The target is a pyridine nucleotide-disulphide oxidoreductase dimerisation domain-containing protein from Actinomycetes.

Target sequence: MFTTPELGRVGLSETEALHAGYGIRIATMPVSAIPRARTVGQLDGAWKAVVERGTDRILGAALHGRGSSEVIAVIHMAMLGDVPYQQLRDAVITHPTMAEGLQLLFSDAFLAP

Starting binder: DEERRRYLLARGFTEADLDFLELQAANPEAARGFYEQLARNGGNLDPEAAQRLFSRFIDVIMDYLEEAAA

Here is the predicted structure of the unmutated complex.
């Protein structure tokens, strides 16, 4: 049984986005905030996303924890479609799943002003 | 682990930083309440500073995992 949590990365890091001249907002959340992670007892990990000010598009994300290799695909598709972060925040994602955590990540609780 | 902890300490995290991050992993409601309590009580770590600590932690842990995979 592997003990190392999954990782997934897409798009620009915070540093890359700043160097490219973007105004940004940063979302961060521990995986332990996600109901599914608590149900299965796999609490290690953290999620980070970079949002462009003005357009509200997702510029990038880094996910560490259970299911990250699958959840990153949702973010990747949102980025390809130029979907603003509010669509993920407001989506009705199946409960309980790891992907449900995207609603929390982009909420006012975890997305910094 | 201890290897991950040593890596983080070498990158400038303090023992107090790591203890806080462990609390967040074990009990997210306690960690959220900790952020809120610090802000209300004038502690050293306000919500914005706590968010920056966690953001830096994520960046460094991703580097650690990528190096381990290489």
């Amino acid at each position: 049984m592997f003990t190392t949590p999954e990782l997934g990365r897409v798009g620009l890091s915070e540093t890359e986005a700043l160097h490219a001249g973007y105004g940004i907002r940063i979302a961060t959340m521990p995986v332990s905030a996600i109901p599914r992670a608590r149900t299965v007892g796999q609490l290690d990990g953290a999620w980070k996303a970079v949002v462009e000010r003005g357009t509200d598009r997702i510029l990038g994300a880094a996910l560490h924890g259970r299911g990250s290799s699958e959840v990153i695909a949702v973010i990747h598709m949102a980025m390809l479609g130029d979907v603003p972060y509010q669509q993920l925040r407001d989506a009705v994602i199946t409960h309980p799943t790891m992907a449900e955590g995207l609603q929390l990540l982009f909420s006012d609780a975890f997305l910094a002003p | 682990d201890e290897e991950r902890r040593r890596y983080l300490l070498a990158r400038g995290f303090t023992e107090a930083d790591l203890d806080f991050l462990e609390l967040q992993a074990a009990n997210p409601e306690a960690a959220r309440g900790f952020y809120e309590q610090l802000a209300r009580n004038g502690g050293n770590l306000d919500p914005e500073a706590a968010q920056r600590l966690f953001s830096r932690f994520i960046d460094v842990i991703m580097d650690y995992l990528e190096e381990a995979a290489a």

All structures and binding outcomes here are computational estimates, and none has been measured.

The first design is Q51L/L65R. The binder's Gln51 hydrogen-bonds to the target's Thr28 and Ile26 backbone, while its Leu65 rests against the target's Leu7 and His64. Predicted affinity falls, and the model cannot place the binder reliably. Leucine cannot make glutamine's hydrogen bonds, and arginine brings charge to a nonpolar contact, so either swap could be responsible.

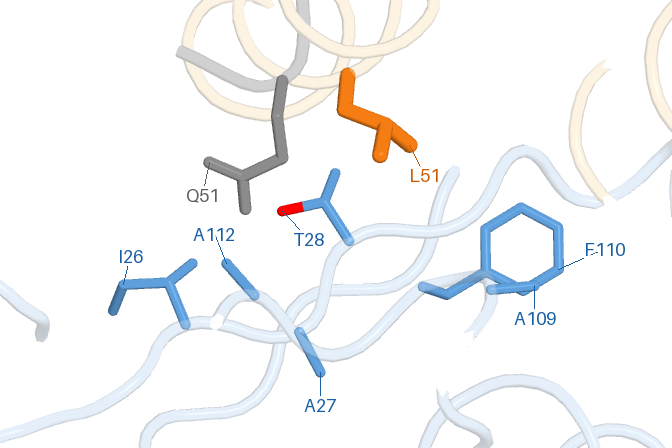
Q51L near the target's Ile26 and Thr28, with the old side chain gray, the new one orange and target residues blue. These views use one predicted model apiece and draw its polar contacts as dashes; the description keeps to bonds found in a majority of the models.

Q51Y/F54Y replaces the same glutamine along with the binder's Phe54, which lies across the target's Thr28, Met29, Pro30 and Ala46. The calculation disfavors the pair and gives no dependable bound structure. Two neighboring tyrosines may be hard to accommodate, but their effects cannot be separated.

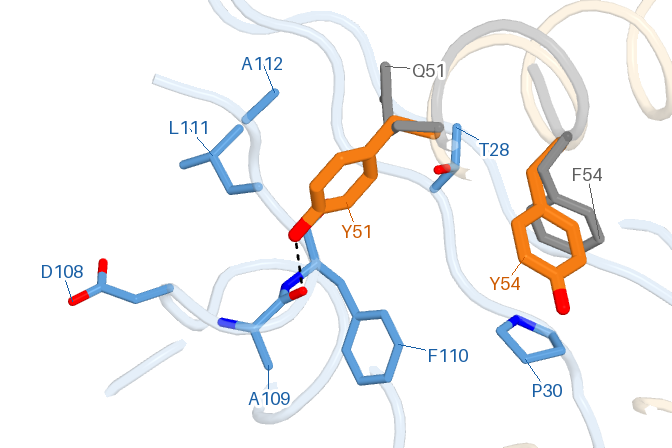
Q51Y/F54Y near the target's Thr28, Pro30 and Phe110.

S55A/D59E/M62F changes the binder's last helix. Ser55 hydrogen-bonds to the target's Glu14 and Lys48, Asp59 forms a salt bridge with that lysine, and Met62 sits against the target's Leu7, Ala62, Leu63 and His64. The result is a predicted loss, with the binding mode uncertain. Alanine gives up the serine's hydrogen bonds, and the longer glutamate may bring its charge closer to the target's Glu14.

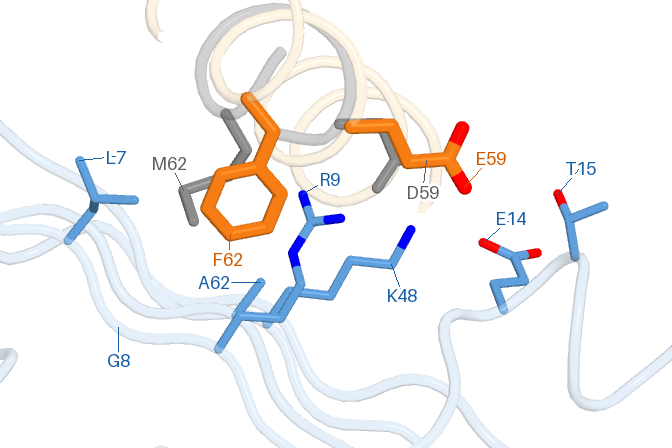
M62F and D59E, laid onto the earlier design's pose, near the target's Leu7, Arg9, Glu14 and Lys48.

Q24Y/M62F pairs the same methionine swap with one at the binder's Gln24, which only grazes the target's Pro30 and Ser32. This design is more likely to bind, by the model, and becomes the best design so far. Tyr24 just brushes the target's Pro30, while Phe62 keeps the methionine's partners and adds the target's Arg9. The ring plausibly covers this strand surface more fully, although neither swap is tested alone.

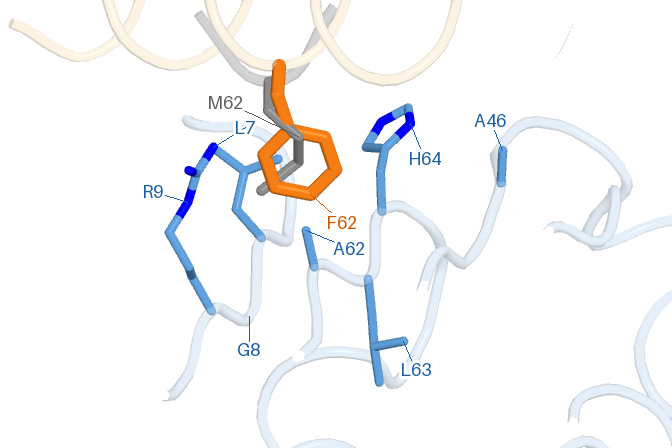
M62F among the target's Leu7, Arg9, Ala62, Leu63 and His64.

With both swaps carried forward, Q51A/S55H alters the binder's Gln51, now only loosely against the target's Ile26, Thr28 and Ala112, and its Ser55, hydrogen-bonded to the target's Lys48. Predicted affinity drops sharply, and no trustworthy placement emerges. Histidine may be too bulky for the serine's site, while alanine offers little surface for contact.

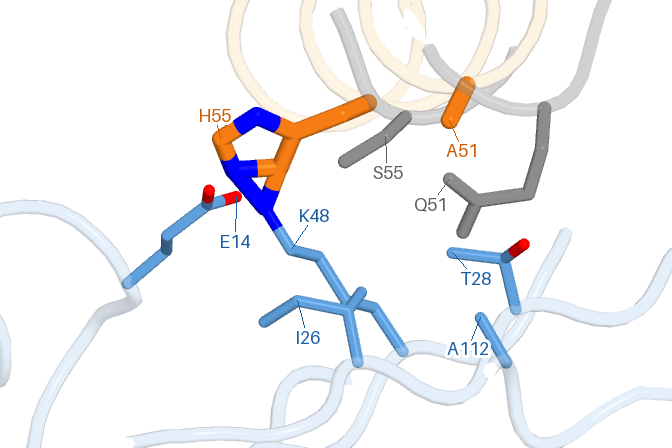
Q51A/S55H near the target's Glu14, Ile26, Thr28 and Lys48.

In P28Q/F54M, the binder's Pro28 starts against the target's Ser32, Ala33 and Arg38, and its Phe54 against the target's Thr28, Met29 and Pro30. The design is disfavored by the calculation, which leaves its position on the target unresolved. Trading two rigid rings for flexible chains may make these contacts costlier to form.

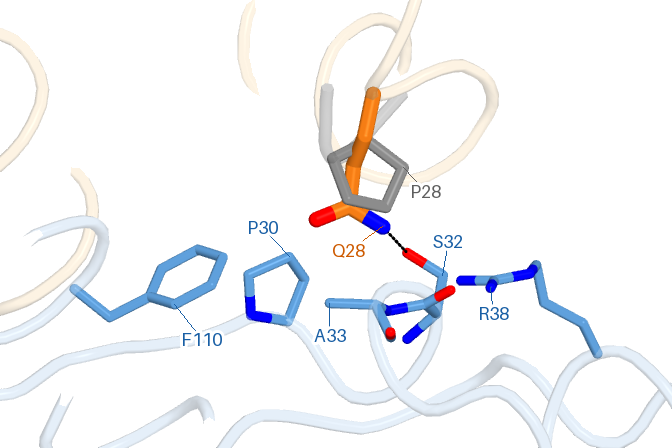
P28Q near the target's Ser32, Ala33 and Arg38.

P28V/A69I changes that proline together with the binder's Ala69, which has no consistent target contact. Predicted affinity is about the same, and neither swap is kept. Of the proline's partners, Val28 retains only the target's Arg38, while Ile69 reaches the target's Leu7. Contact gained at one end may offset contact lost at the other.

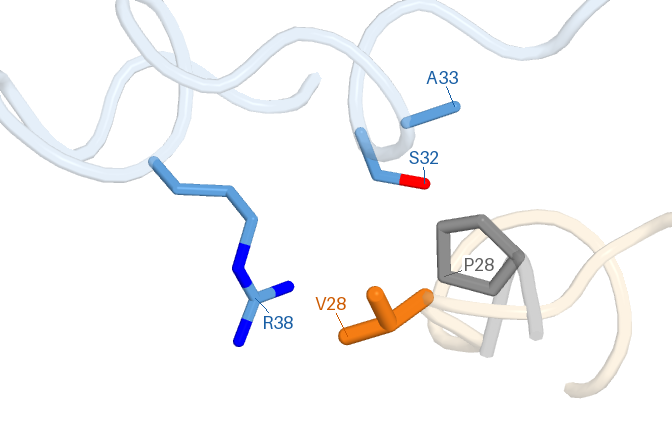
P28V beside the target's Ser32, Ala33 and Arg38.

F54Y/I61E adds a hydroxyl to the binder's ring over the target's Thr28, Met29 and Pro30, and replaces the binder's Ile61, which makes no lasting contact. It gives a predicted gain and is now the best design so far. Tyr54 keeps the same partners, and Glu61 also stays clear of the target. Elsewhere, the binder's Arg4 loses its salt bridge to the target's Asp44, and its Pro28 leaves the target's Ser32. These contacts do not explain the gain.

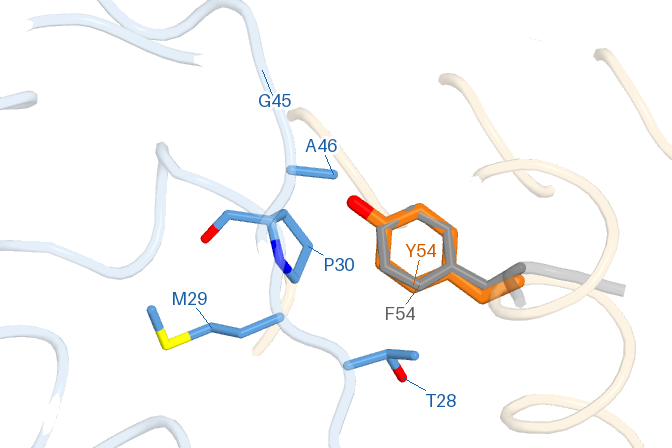
F54Y over the target's Thr28, Met29 and Pro30.

On that background, E29W/S55T replaces the binder's Glu29, which has no stable partner on the target, and its Ser55, still bonded to the target's Lys48. The model makes this design less likely to bind. Trp29 reaches the target's Ala33, Leu104, Ala109 and Phe110, and the binder's Gln51 also engages that phenylalanine. However, Thr55 bonds to the target's Thr28 instead of Lys48, and the binder's Phe62 loses the target's Leu7. The added surface apparently cannot make up for disturbing the established contacts.

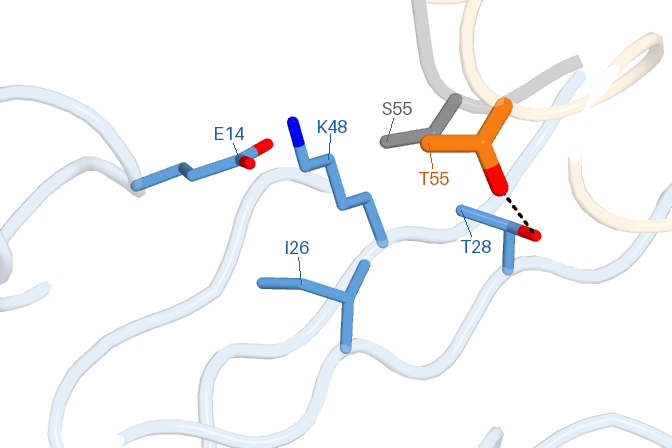
S55T near the target's Glu14, Thr28 and Lys48.

Y54V/F62L replaces two of the binder's rings: Tyr54, over the target's Thr28, Met29 and Pro30, and Phe62, against the target's Leu7, Arg9, Ala62 and His64. A large predicted loss follows, and the binder shifts. Leu62 keeps the ring's partners, but Val54 hardly reaches the target's Thr28, which suggests that valine is too short. New contacts from the binder's Gln51 and Ser55 do not compensate.

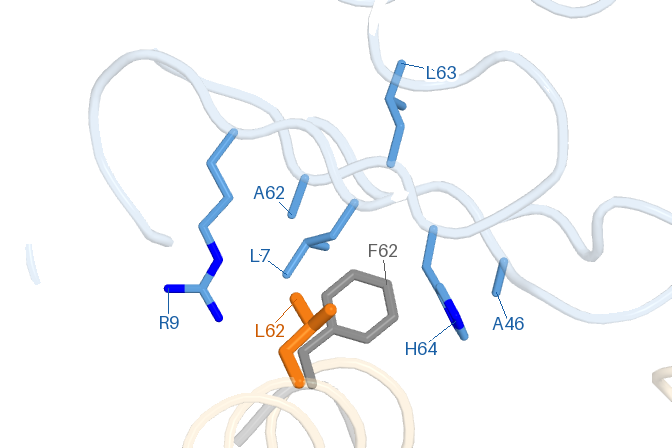
F62L among the target's Leu7, Arg9, Ala62 and His64.

Next comes A25E/P28R/D59N. The binder's Ala25 makes a backbone hydrogen bond to the target's Ser32, its Pro28 touches the target's Pro30, and its Asp59 pairs with the target's Lys48 near Glu14. The calculation strongly disfavors the design and finds no convincing complex. Asparagine removes the repulsion with the target's Glu14 but also the salt bridge, which may matter more. Arginine in place of proline could contribute too.

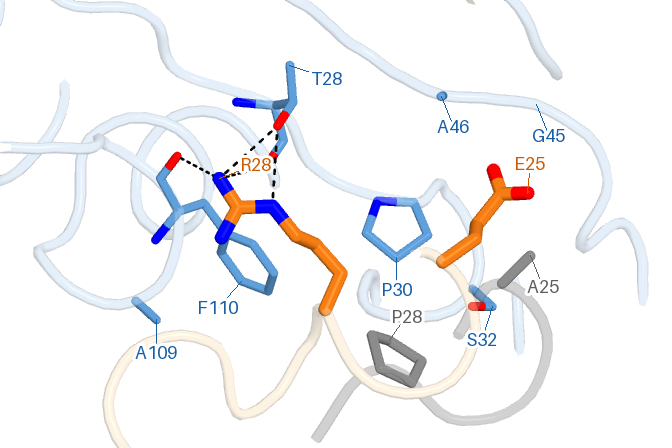
A25E/P28R near the target's Pro30, Ser32 and Phe110.

A25E/Q37Y/Q51F repeats the alanine swap with changes to the binder's Gln37, which has no regular target contact, and Gln51, which now skims the target's Ala109 and Ala112. Predicted affinity rises sharply, making this the best design so far. Phe51 settles against the target's Ile26, Thr28 and Ala112. Glu25 keeps the backbone bond and adds contact with the target's Pro30, while Tyr37 stays off the interface.

The surroundings adjust too. The binder's Ala31 meets the target's Ala33, its Phe34 forms a backbone-to-backbone hydrogen bond with the target's Ala109, and its Ser55 bonds to the target's Glu14. The binder's Pro28 and Tyr54 both leave the target's Pro30, and Tyr54 also leaves Met29. Fuller nonpolar contact at position 51 may help, but leucine and tyrosine there belonged to disfavored designs, so the credit stays with the combination.

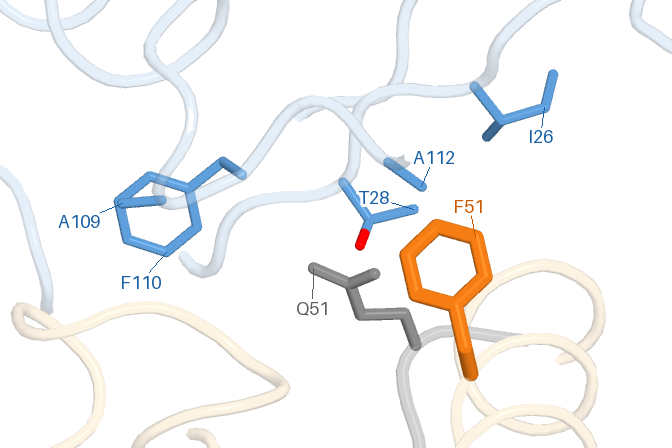
Q51F near the target's Ile26, Thr28 and Ala112.

With all three retained, Y35E/L65P changes the binder's Tyr35, lightly in contact with the target's Ala112 and Pro113, and its Leu65, against the target's Pro5, Leu7 and His64. The design is much less likely to bind, by the model, and has no well-defined placement. Proline lacks the backbone NH that a helix needs, so it probably distorts the binder's main contact helix.

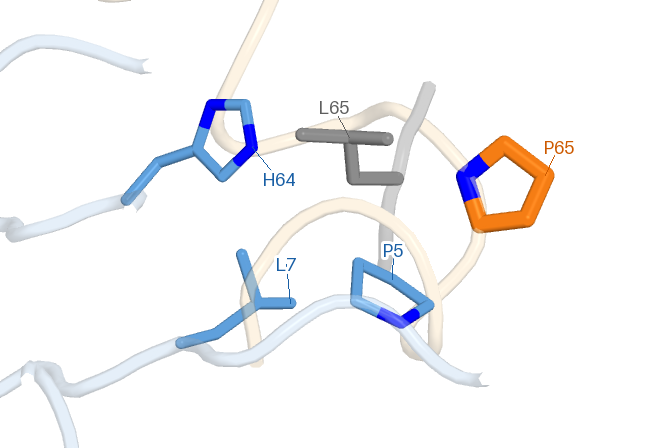
L65P, laid onto the earlier design's pose, near the target's Pro5, Leu7 and His64.

E25V/A31V/Y54M replaces the binder's Glu25 at the target's Pro30 and Ser32, its Ala31 at the target's Ala33, and its Tyr54 at the target's Thr28. The predicted loss is large. Val25 keeps only the backbone bond, Val31 loses steady contact, and Met54 touches the target's Pro30 instead. The bond from the binder's Phe34 to the target's Ala109 also disappears, suggesting that this region no longer sits as closely.

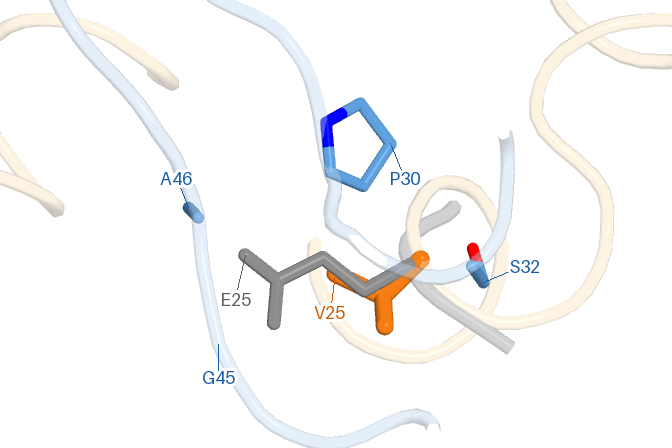
E25V beside the target's Pro30 and Ser32.

A31L/R52N/L65M revisits the binder's Ala31 and Leu65, at the target's Ala33 and Pro5/Leu7/His64 patch respectively, and replaces its Arg52, salt-bridged to the target's Glu14. Predicted affinity falls steeply. Leu31 holds its contact, but Asn52 loses the salt bridge and Met65 keeps only the target's His64. The binder's Phe34 again loses its backbone bond, perhaps because larger side chains at position 31 hinder a close approach.

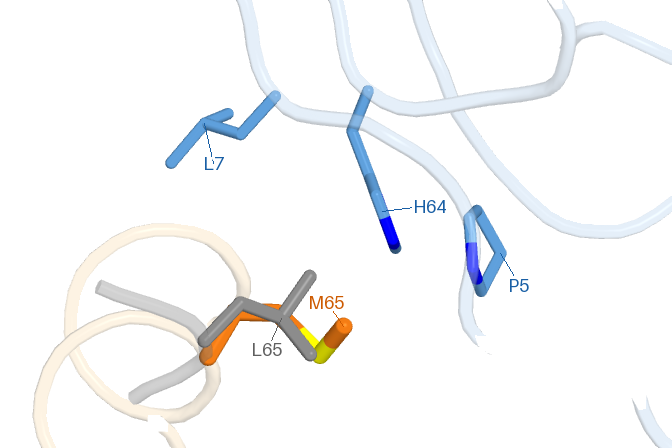
L65M near the target's Pro5, Leu7 and His64.

F62L/L65F exchanges the binder's Phe62, against the target's Leu7, Arg9, Ala62, Leu63 and His64, with the nearby Leu65, which shares the leucine and histidine. The exchange is disfavored by the calculation. Phe65 keeps the old partners, while Leu62 no longer reaches the target's Leu63. The ring seems more useful at position 62.

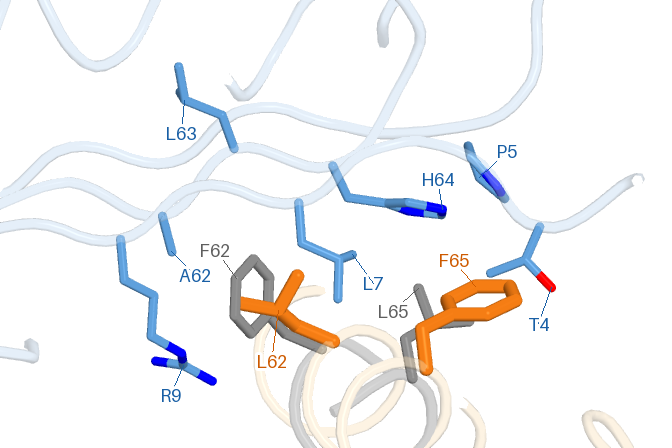
F62L/L65F against the target's Pro5, Leu7, Arg9, Leu63 and His64.

Y24W/L65H/E66R changes the binder's Tyr24, now resting on the target's Pro30, its Leu65 at the target's Pro5, Leu7 and His64, and its Glu66, salt-bridged to the target's Arg9. This is a predicted loss. Trp24 adds the target's Phe110, His65 keeps the leucine's partners, and the binder's Tyr54 and Phe62 extend their contacts. But Arg66 puts positive charge beside the target's Arg9, and the binder's Phe34 loses its backbone bond. These costs probably outweigh the extra contact.

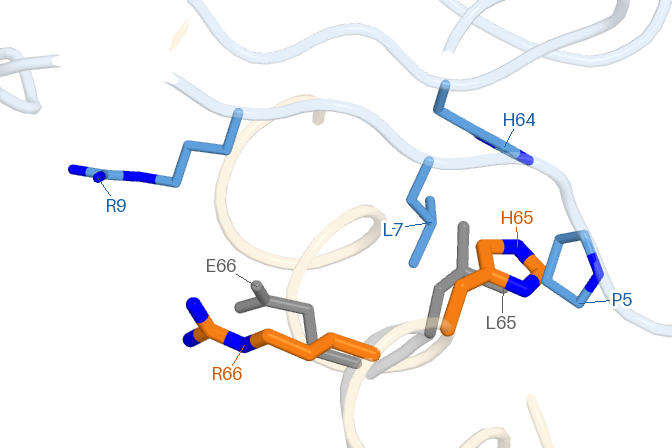
L65H/E66R near the target's Pro5, Leu7, Arg9 and His64.

The best design overall carries Q24Y/A25E/Q37Y/Q51F/F54Y/I61E/M62F. By the model, it is far more likely to bind than the starting binder, and its interface is predicted with confidence.

Final binder: DEERRRYLLARGFTEADLDFLELYEANPEAARGFYEYLARNGGNLDPEAAFRLYSRFIDVEFDYLEEAAA

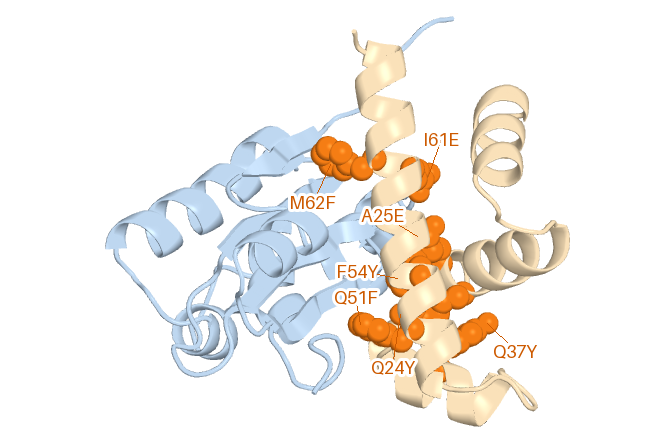
The final complex, with the target pale blue, the binder pale orange and side chains that differ from the start as orange spheres.

The predictions favor a binder that lays a helix of large nonpolar side chains across the target's strands. The binder's Phe51 covers the target's Ile26, Thr28 and Ala112, with Tyr54 and the never-varied Ile58 also meeting that threonine. Further along, the binder's Phe62 spans the target's Leu7, Arg9 and Ala62 to His64, and its Leu65 covers the target's Pro5, Leu7 and His64.

The favored polar groups complement the target's charges: binder Arg52 with target Glu14, a small Ser55 with target Glu14 and Lys48, Asp59 with target Lys48, and Glu66 with target Arg9. At a second patch, the binder's Tyr24 and Glu25 meet the target's Pro30, a small Ala31 meets the target's Ala33, and the backbones of binder positions 25 and 34 bond to the target's Ser32 and Ala109.

The calculations argue against losing the rings at binder positions 54 and 62, enlarging Ala31, replacing Ser55 or Leu65, and breaking the salt bridges. Extra contact elsewhere does not reliably pay for such changes. Because every design combines swaps, each single-position preference remains an inference.